Target, the head-tail joining protein: MTTQKPNNTNDRLTQRELIDKAFTYLNAFKRHRALAHIKRNERDYEKANYHEMRAYQTFDSLELSLRAIQRGQRDLDGGDE

Starting antibody Fv: VH: EVKLEESGGGLVQPGGSMKLSCVASGFTFSESYMNWVRQSPEKGLDWVAEIWSKDFGQVTHYAESVKGRFTISRDDSKNSVYLQMNNLRPEDTGIYYCTPEEGYFAYWGQGTLVTVSA VL: DVVMTQTPLSLPVSLGDQASISCRSSQSLLRSDGNTYLHWFLQKPGQSPKLLIYKVSDRYSGVPERFSGSGSGTDFTLKISRVEAEDLGVYFCSQSRSAPVTFGGGTKLEIK

The two are predicted to dock like this:
Amino acid sequence: MTTQKPNNTNDRLTQRELIDKAFTYLNAFKRHRALAHIKRNERDYEKANYHEMRAYQTFDSLELSLRAIQRGQRDLDGGDE
Amino acid sequence: EVKLEESGGGLVQPGGSMKLSCVASGFTFSESYMNWVRQSPEKGLDWVAEIWSKDFGQVTHYAESVKGRFTISRDDSKNSVYLQMNNLRPEDTGIYYCTPEEGYFAYWGQGTLVTVSA
Amino acid sequence: DVVMTQTPLSLPVSLGDQASISCRSSQSLLRSDGNTYLHWFLQKPGQSPKLLIYKVSDRYSGVPERFSGSGSGTDFTLKISRVEAEDLGVYFCSQSRSAPVTFGGGTKLEIK
């Protein structure tokens, strides 16, 4: 599976910045799901399908962001555990 | 009807910079994710960059081949999307299209030609 | 990124022939919603790409019935039942199941 990588502003993203990015993707996922539901109720199936597709893609980006946060936390803990 | 007009292309030497513009109409631009897709004889069509709409935080994403060199931006008051291209390489040569993602990339402009040549 | 591989690269035909173009993806294009996000475009010389078929087999508005798409999972086919002169150009497949959207390398349909 290929998903969009988190934006790279430089080599020094903090754990806070990684968490903020993950919430951006989570909020986008929730909005796309809501819009898909609305468009399906309006019988605009092509727009509903578009939003479902974007929701799925956004969830993949969220998952990648969460994995980056997890790796970053292990690095901060020194990898001892 | 959806209309997209790309501009700003031309001839540039390797290492140079160029900024592309695209003006859109016929749809609610401020609510659309916008993309740049390029086409070259060698690589065919390849996606370059996207920028999300304001309500989704204007998040940007880039192809690995352009990350760090290209910057996508938008101005919703002008119904416009931009691509700043720095440190251009011969492999960046191609026709650049802006497209809204909605509708499976059904809407394309005529494109603007970028030629990166020594 | 999902890699899209098209064959053949060039397809010489006579007018009236059937043409068949293959597209393969490096991973499944099926989503849990039951849709498969594989699309086909035609680019005529000097023009931008135009959408022909979306979601494997659905013809875009105004596309003639002689264009049909089929396939599932990772293997897909575009067929043109009787090639007309206006069908000549380069055909691209693309996927939008996973970001970023990716395209096949193209298949040039040309007169033999």

The site was a helical surface mixing aromatic and charged side chains. In the starting design, H:Glu50 and H:Glu101 formed salt bridges with the target's Arg54. H:Trp52 lay against Tyr25 and Ala28, and H:Phe56 against Ala28, Arg31, His32 and Leu35. The light-chain loops met Met53, Tyr56 and Gln57.

H: and L: mark the binder's heavy and light chains, unprefixed residues belong to the target, and numbering is sequential along each chain. Each design was made from the template, the best design up to that point. All structures and binding outcomes were computed, not measured.

## Design 1

H:Glu101Asp was checked in silico and looked like a binding upgrade. The shorter acid in CDR-H3 kept the salt bridge to Arg54 and the packing on Tyr50, gave up packing on Arg54, and added a hydrogen bond to Tyr50. The pose also shifted, and H:Asp55 gained packing and a salt bridge with Arg31, so the benefit may have extended beyond the swapped residue. This became the template.

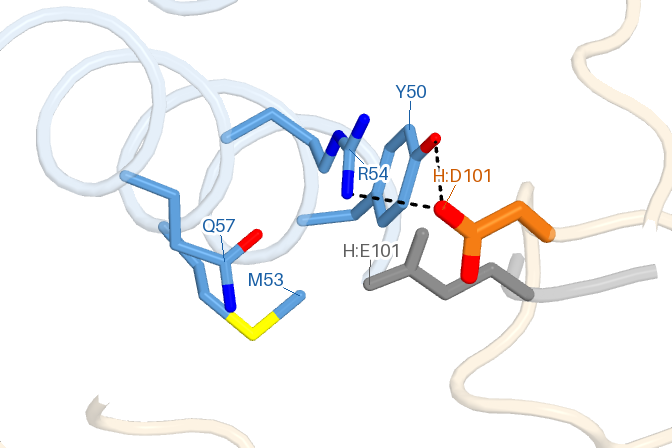
H:Glu101Asp near Tyr50 and Arg54, with the old side chain gray, the new one orange and target residues blue. Throughout, dashed lines are the polar contacts of just the one model drawn; a bond that most other predictions lack is treated as absent in the text.

## Design 2

Introducing H:Tyr33Phe and L:Ser32Asp was predicted to lower binding sharply. In CDR-H1, H:Tyr33 had hydrogen-bonded to His32 and packed on Arg54, while L:Ser32 in CDR-L1 had only grazed Tyr56. No reliable pose emerged, leaving it unclear whether the lost tyrosine hydroxyl or the added charge mattered more.

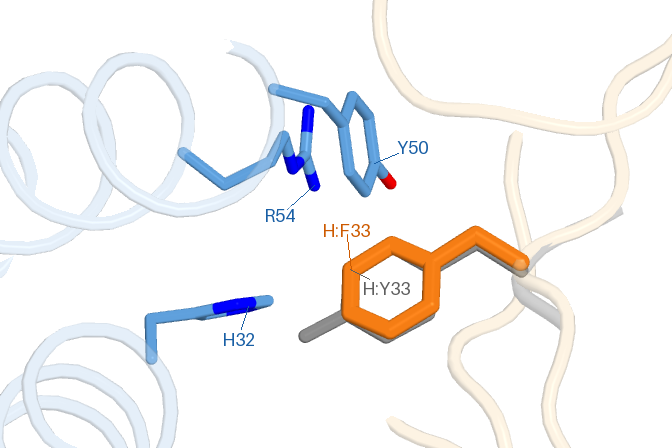
H:Tyr33Phe laid onto the template's pose, with His32, Tyr50 and Arg54.

## Design 3

Under L:Ala99Gln, predicted binding was essentially unaffected. The CDR-L3 alanine had made no steady contact, and the longer glutamine merely brushed Arg54, Gln57 and Ser61. L:Arg31 gained a hydrogen bond to the Tyr56 backbone, with no evident net benefit. The swap was not kept.

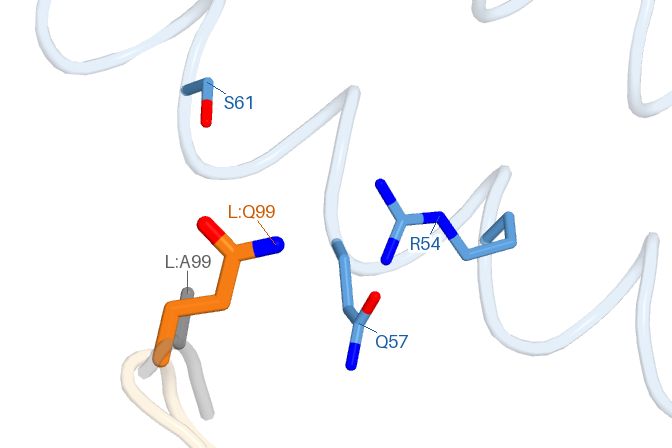
L:Ala99Gln beside Arg54, Gln57 and Ser61.

## Design 4

When H:Tyr33Phe and L:Asp33Asn were introduced, the modelled complex was tighter. H:Phe33 replaced the hydrogen bond to His32 with packing and stayed against Arg54. In CDR-L1, L:Asp33 had sat close to the like-charged Glu52. The neutral asparagine hydrogen-bonded to Glu52 and the Tyr56 backbone while still packing on Tyr56.

Turning a repulsion into a hydrogen bond was a plausible source of the gain, though neither swap was isolated. Since phenylalanine was tolerated here, L:Ser32Asp became the likelier problem in design 2. Both new swaps entered the template.

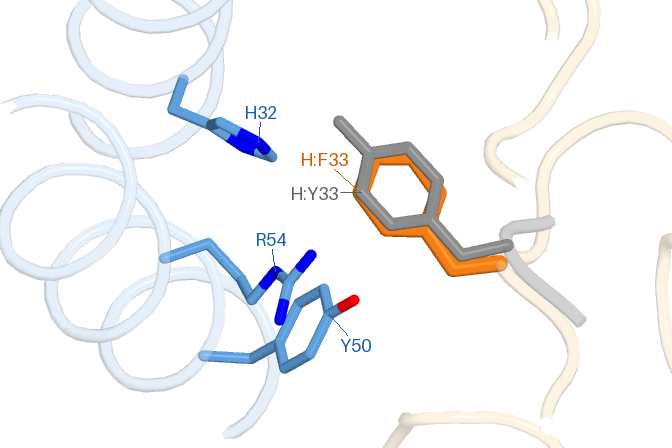
H:Tyr33Phe among His32, Tyr50 and Arg54.

## Design 5

Once the binder acquired H:Phe56Tyr, the complex was expected to be far less stable. This CDR-H2 ring had nestled against Ala28, Arg31, His32 and Leu35, and the variant could not be placed with confidence. Only a hydroxyl had been added, suggesting that the patch lacked either room or a hydrogen-bond partner for it.

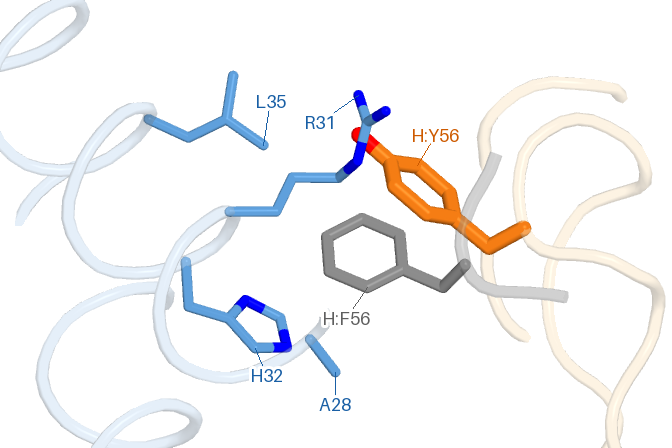
H:Phe56Tyr overlaid on the template's pose, with Ala28, Arg31, His32 and Leu35.

## Design 6

With L:Arg31Lys and L:Ser98Gly in place, the binder was predicted to fall far short of the template. L:Arg31 had packed on Tyr56 and formed a salt bridge with Asp60, whereas L:Ser98 had lightly touched Gln57 and Asp60. No dependable pose remained. Lysine keeps the charge but lacks arginine's flat, far-reaching guanidinium group, and glycine can loosen a loop, so either could have contributed.

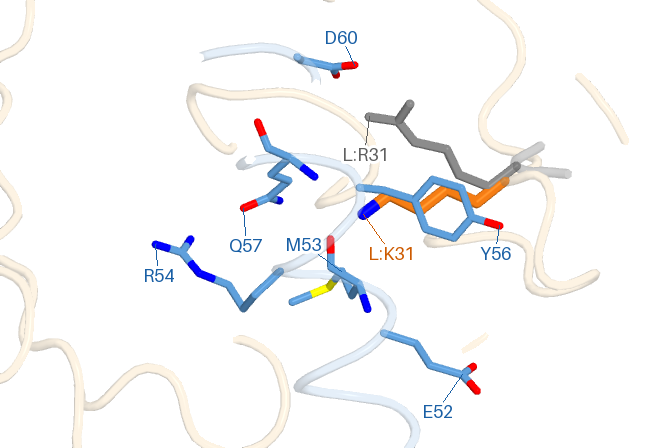
L:Arg31Lys placed on the template's pose near Tyr56, Gln57 and Asp60.

## Design 7

Checked in silico, H:Asp101Glu with H:Tyr104Trp looked like a major downgrade. H:Asp101 had engaged Tyr50 and Arg54, and H:Tyr104 had rested on Met53. Enlarging both may have crowded CDR-H3, but there was no trustworthy pose to confirm this. Glutamate had been compatible with the starting pose, which cast some suspicion on the tryptophan.

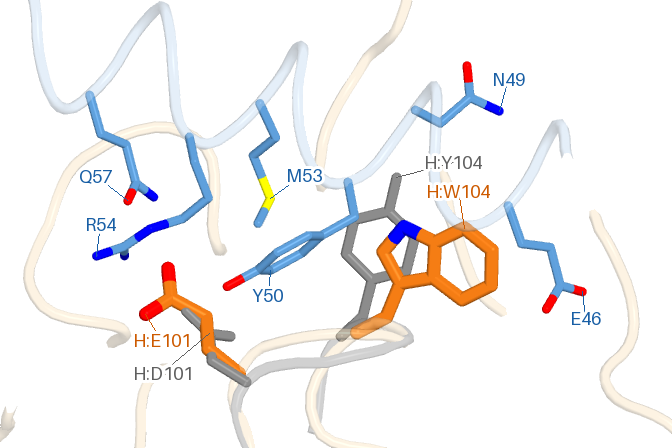
H:Asp101Glu and H:Tyr104Trp laid onto the template's pose, with Tyr50, Met53 and Arg54.

## Design 8

Introducing H:Glu50Trp greatly lowered predicted binding. The swap removed the CDR-H2 acid that had paired with Arg54, and the binder found no convincing pose. The lost charge, the bulk of the indole or both could have been responsible.

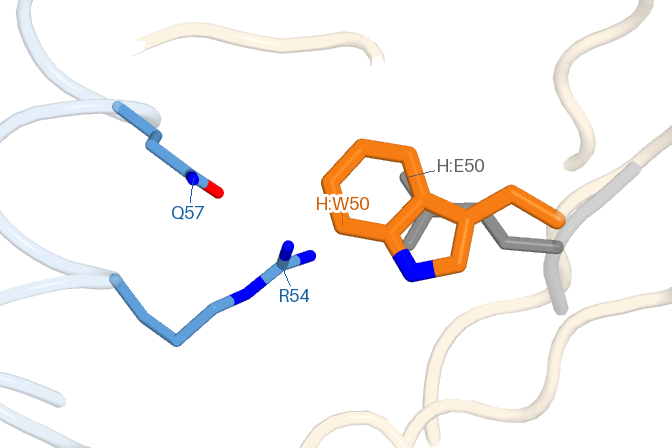
H:Glu50Trp overlaid on the template's pose beside Arg54 and Gln57.

## Design 9

Under H:Asp55Asn and H:Tyr104Phe, computed binding was much worse. H:Asp55 had made a backbone hydrogen bond with Arg31, and H:Tyr104 had packed on Met53. Both contacts could in principle survive such mild swaps, so they did not explain the result, and the new pose was too uncertain to help.

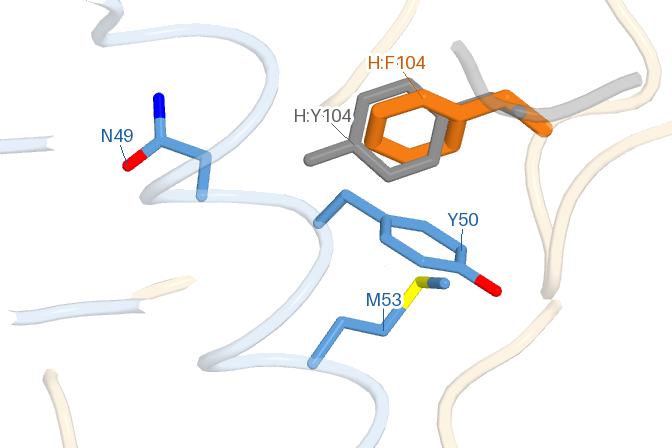
H:Tyr104Phe placed on the template's pose, with Asn49, Tyr50 and Met53.

## Design 10

When H:Phe33Thr and H:Trp52Ile were introduced, the predicted complex was far weaker. H:Phe33 had covered His32 and Arg54, and H:Trp52 had covered Tyr25 and Ala28. Smaller, branched side chains probably could not replace those broad ring surfaces, although no firm pose emerged and the two effects were not separated.

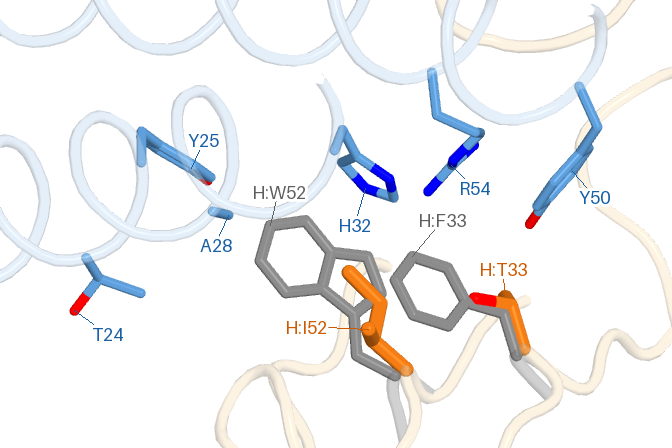
H:Phe33Thr and H:Trp52Ile laid onto the template's pose near Tyr25, Ala28, His32 and Arg54.

## Design 11

With the binder carrying H:Glu50Arg and L:Asn35Asp, the complex was expected to be much less stable. The first swap put a positive charge where an acid had paired with Arg54. The second put a negative charge where asparagine had skimmed Glu52. Repulsion was plausible at both places, but the model gave no reliable pose.

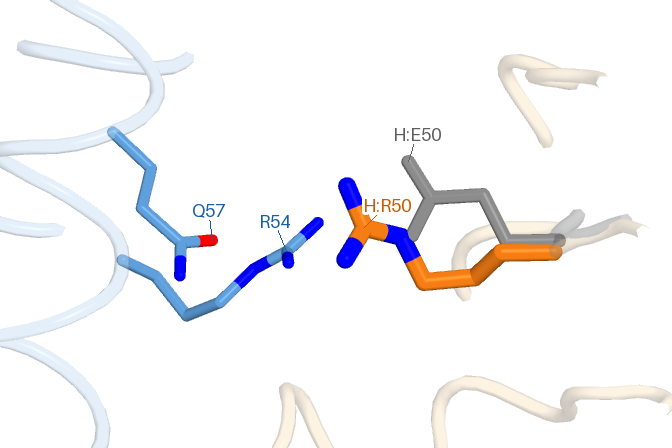
H:Glu50Arg overlaid on the template's pose, with Arg54 and Gln57.

## Design 12

With H:Glu102Gly and L:Asn33Asp in place, the modelled binder appeared to underperform the template. H:Glu102 had only grazed Lys47 and Tyr50, and glycine still grazed Tyr50. The restored L:Asp33 lost the hydrogen bonds to Glu52 and Tyr56, along with the Tyr56 packing. Elsewhere, H:Asp55 traded its backbone hydrogen bond with Arg31 for a salt bridge. The losses pointed to the value of the amide, without excluding a cost from the glycine.

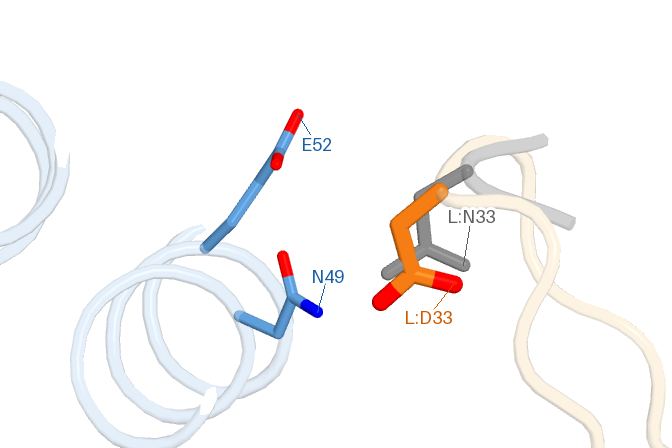
L:Asn33Asp near Asn49 and Glu52, with the template laid onto the new pose.

## Design 13

H:Phe33Asp with L:Ser96Val looked like a severe downgrade in silico. Aspartate removed the ring that had lain against His32 and Arg54. In CDR-L3, L:Ser96 had packed on Met53 and made a backbone hydrogen bond with Gln57, where a branched valine may have fitted poorly. The pose was unresolved, and any attraction between the new acid and Arg54 apparently did not compensate.

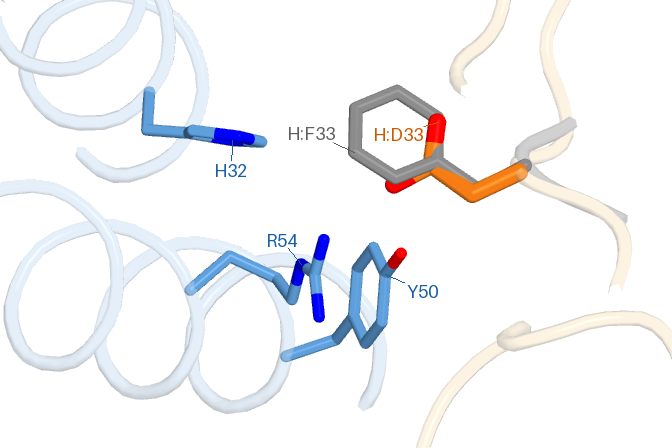
H:Phe33Asp placed on the template's pose among His32, Tyr50 and Arg54.

## Design 14

Introducing H:Gly103Asp and L:Ala99Gln raised predicted binding. L:Gln99 hydrogen-bonded to and packed on Gln57, which alanine had scarcely reached. H:Gly103 had made no steady contact, and its replacement sat near the like-charged Glu46, hardly an obvious benefit. Nearby, H:Glu102 gained packing on Tyr50, while H:Asp101 lost its backbone hydrogen bond to that residue.

The glutamine alone had been neutral on an earlier template, so its effect may have depended on the surrounding swaps, or the aspartate may have helped by reshaping CDR-H3. Both were carried forward.

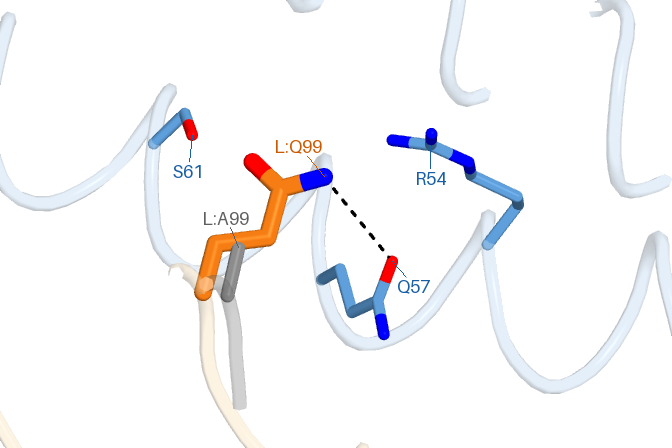
L:Ala99Gln with Arg54, Gln57 and Ser61.

## Design 15

Under H:Asp103Met and L:Tyr37Glu, predicted binding was worse. Methionine replaced the like-charge encounter with packing on Glu46, and L:Glu37 still packed on Met53, as the tyrosine had. L:Arg97 even gained a salt bridge to Asp60. However, Tyr50 lost its hydrogen bond from H:Asp101 and its packing from H:Glu102, and L:Asn33 stopped packing on Glu52. Those losses, or an acid set against nonpolar Met53, may have outweighed the gains.

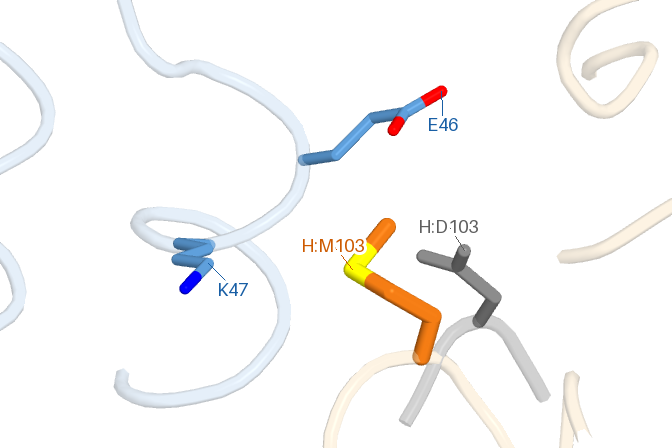
H:Asp103Met beside Glu46 and Lys47.

## Design 16

When H:Glu50Asp and H:Asp101Glu were introduced, the computed complex was far weaker. The shortened H:Asp50 lost the Arg54 salt bridge and made no steady contact. The lengthened H:Glu101 kept its bridge to Arg54 and its packing on Tyr50, but lost the Tyr50 hydrogen bond. H:Glu102 also lost a salt bridge to Lys47. Net charge was unchanged, suggesting that the reach of the acids mattered.

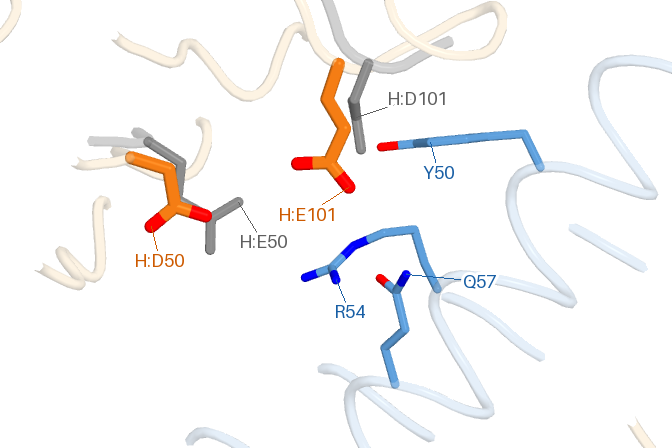
H:Glu50Asp and H:Asp101Glu with Tyr50, Arg54 and Gln57.

## The resulting binder

Design 14 was the best overall, with a confidently modelled interface and far better predicted binding than the start. It carried H:Tyr33Phe, H:Glu101Asp, H:Gly103Asp, L:Asp33Asn and L:Ala99Gln.

Final sequence: VH: EVKLEESGGGLVQPGGSMKLSCVASGFTFSESFMNWVRQSPEKGLDWVAEIWSKDFGQVTHYAESVKGRFTISRDDSKNSVYLQMNNLRPEDTGIYYCTPDEDYFAYWGQGTLVTVSA VL: DVVMTQTPLSLPVSLGDQASISCRSSQSLLRSNGNTYLHWFLQKPGQSPKLLIYKVSDRYSGVPERFSGSGSGTDFTLKISRVEAEDLGVYFCSQSRSQPVTFGGGTKLEIK

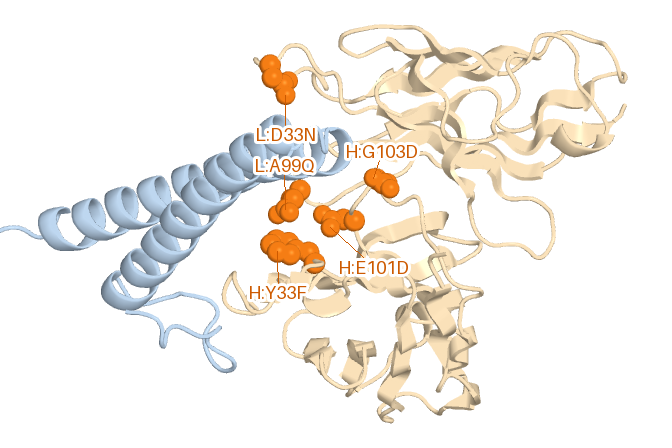
The final complex, with the target pale blue, the binder pale orange and side chains that differ from the start as orange spheres.

The predictions favored acids of particular lengths around Arg54: glutamate at H:50 and aspartate at H:101, which also hydrogen-bonded to Tyr50. They favored aromatic packing from H:Phe33, H:Trp52 and H:Phe56 along the stretch from Tyr25 to Leu35, and from H:Tyr104 and L:Tyr37 on Met53. In the light chain, the preferred design set arginine at L:31 against Tyr56 and Asp60, with neutral amides at L:33 for Glu52 and L:99 for Gln57.

The clearest things to avoid, each tested alone, were tyrosine at H:56 and tryptophan at H:50. Less directly, paired swaps argued against adding acids to CDR-L1 near Glu52, Met53 and Tyr56, replacing interface rings with small side chains, and shortening or reversing the charge of the acid at H:50.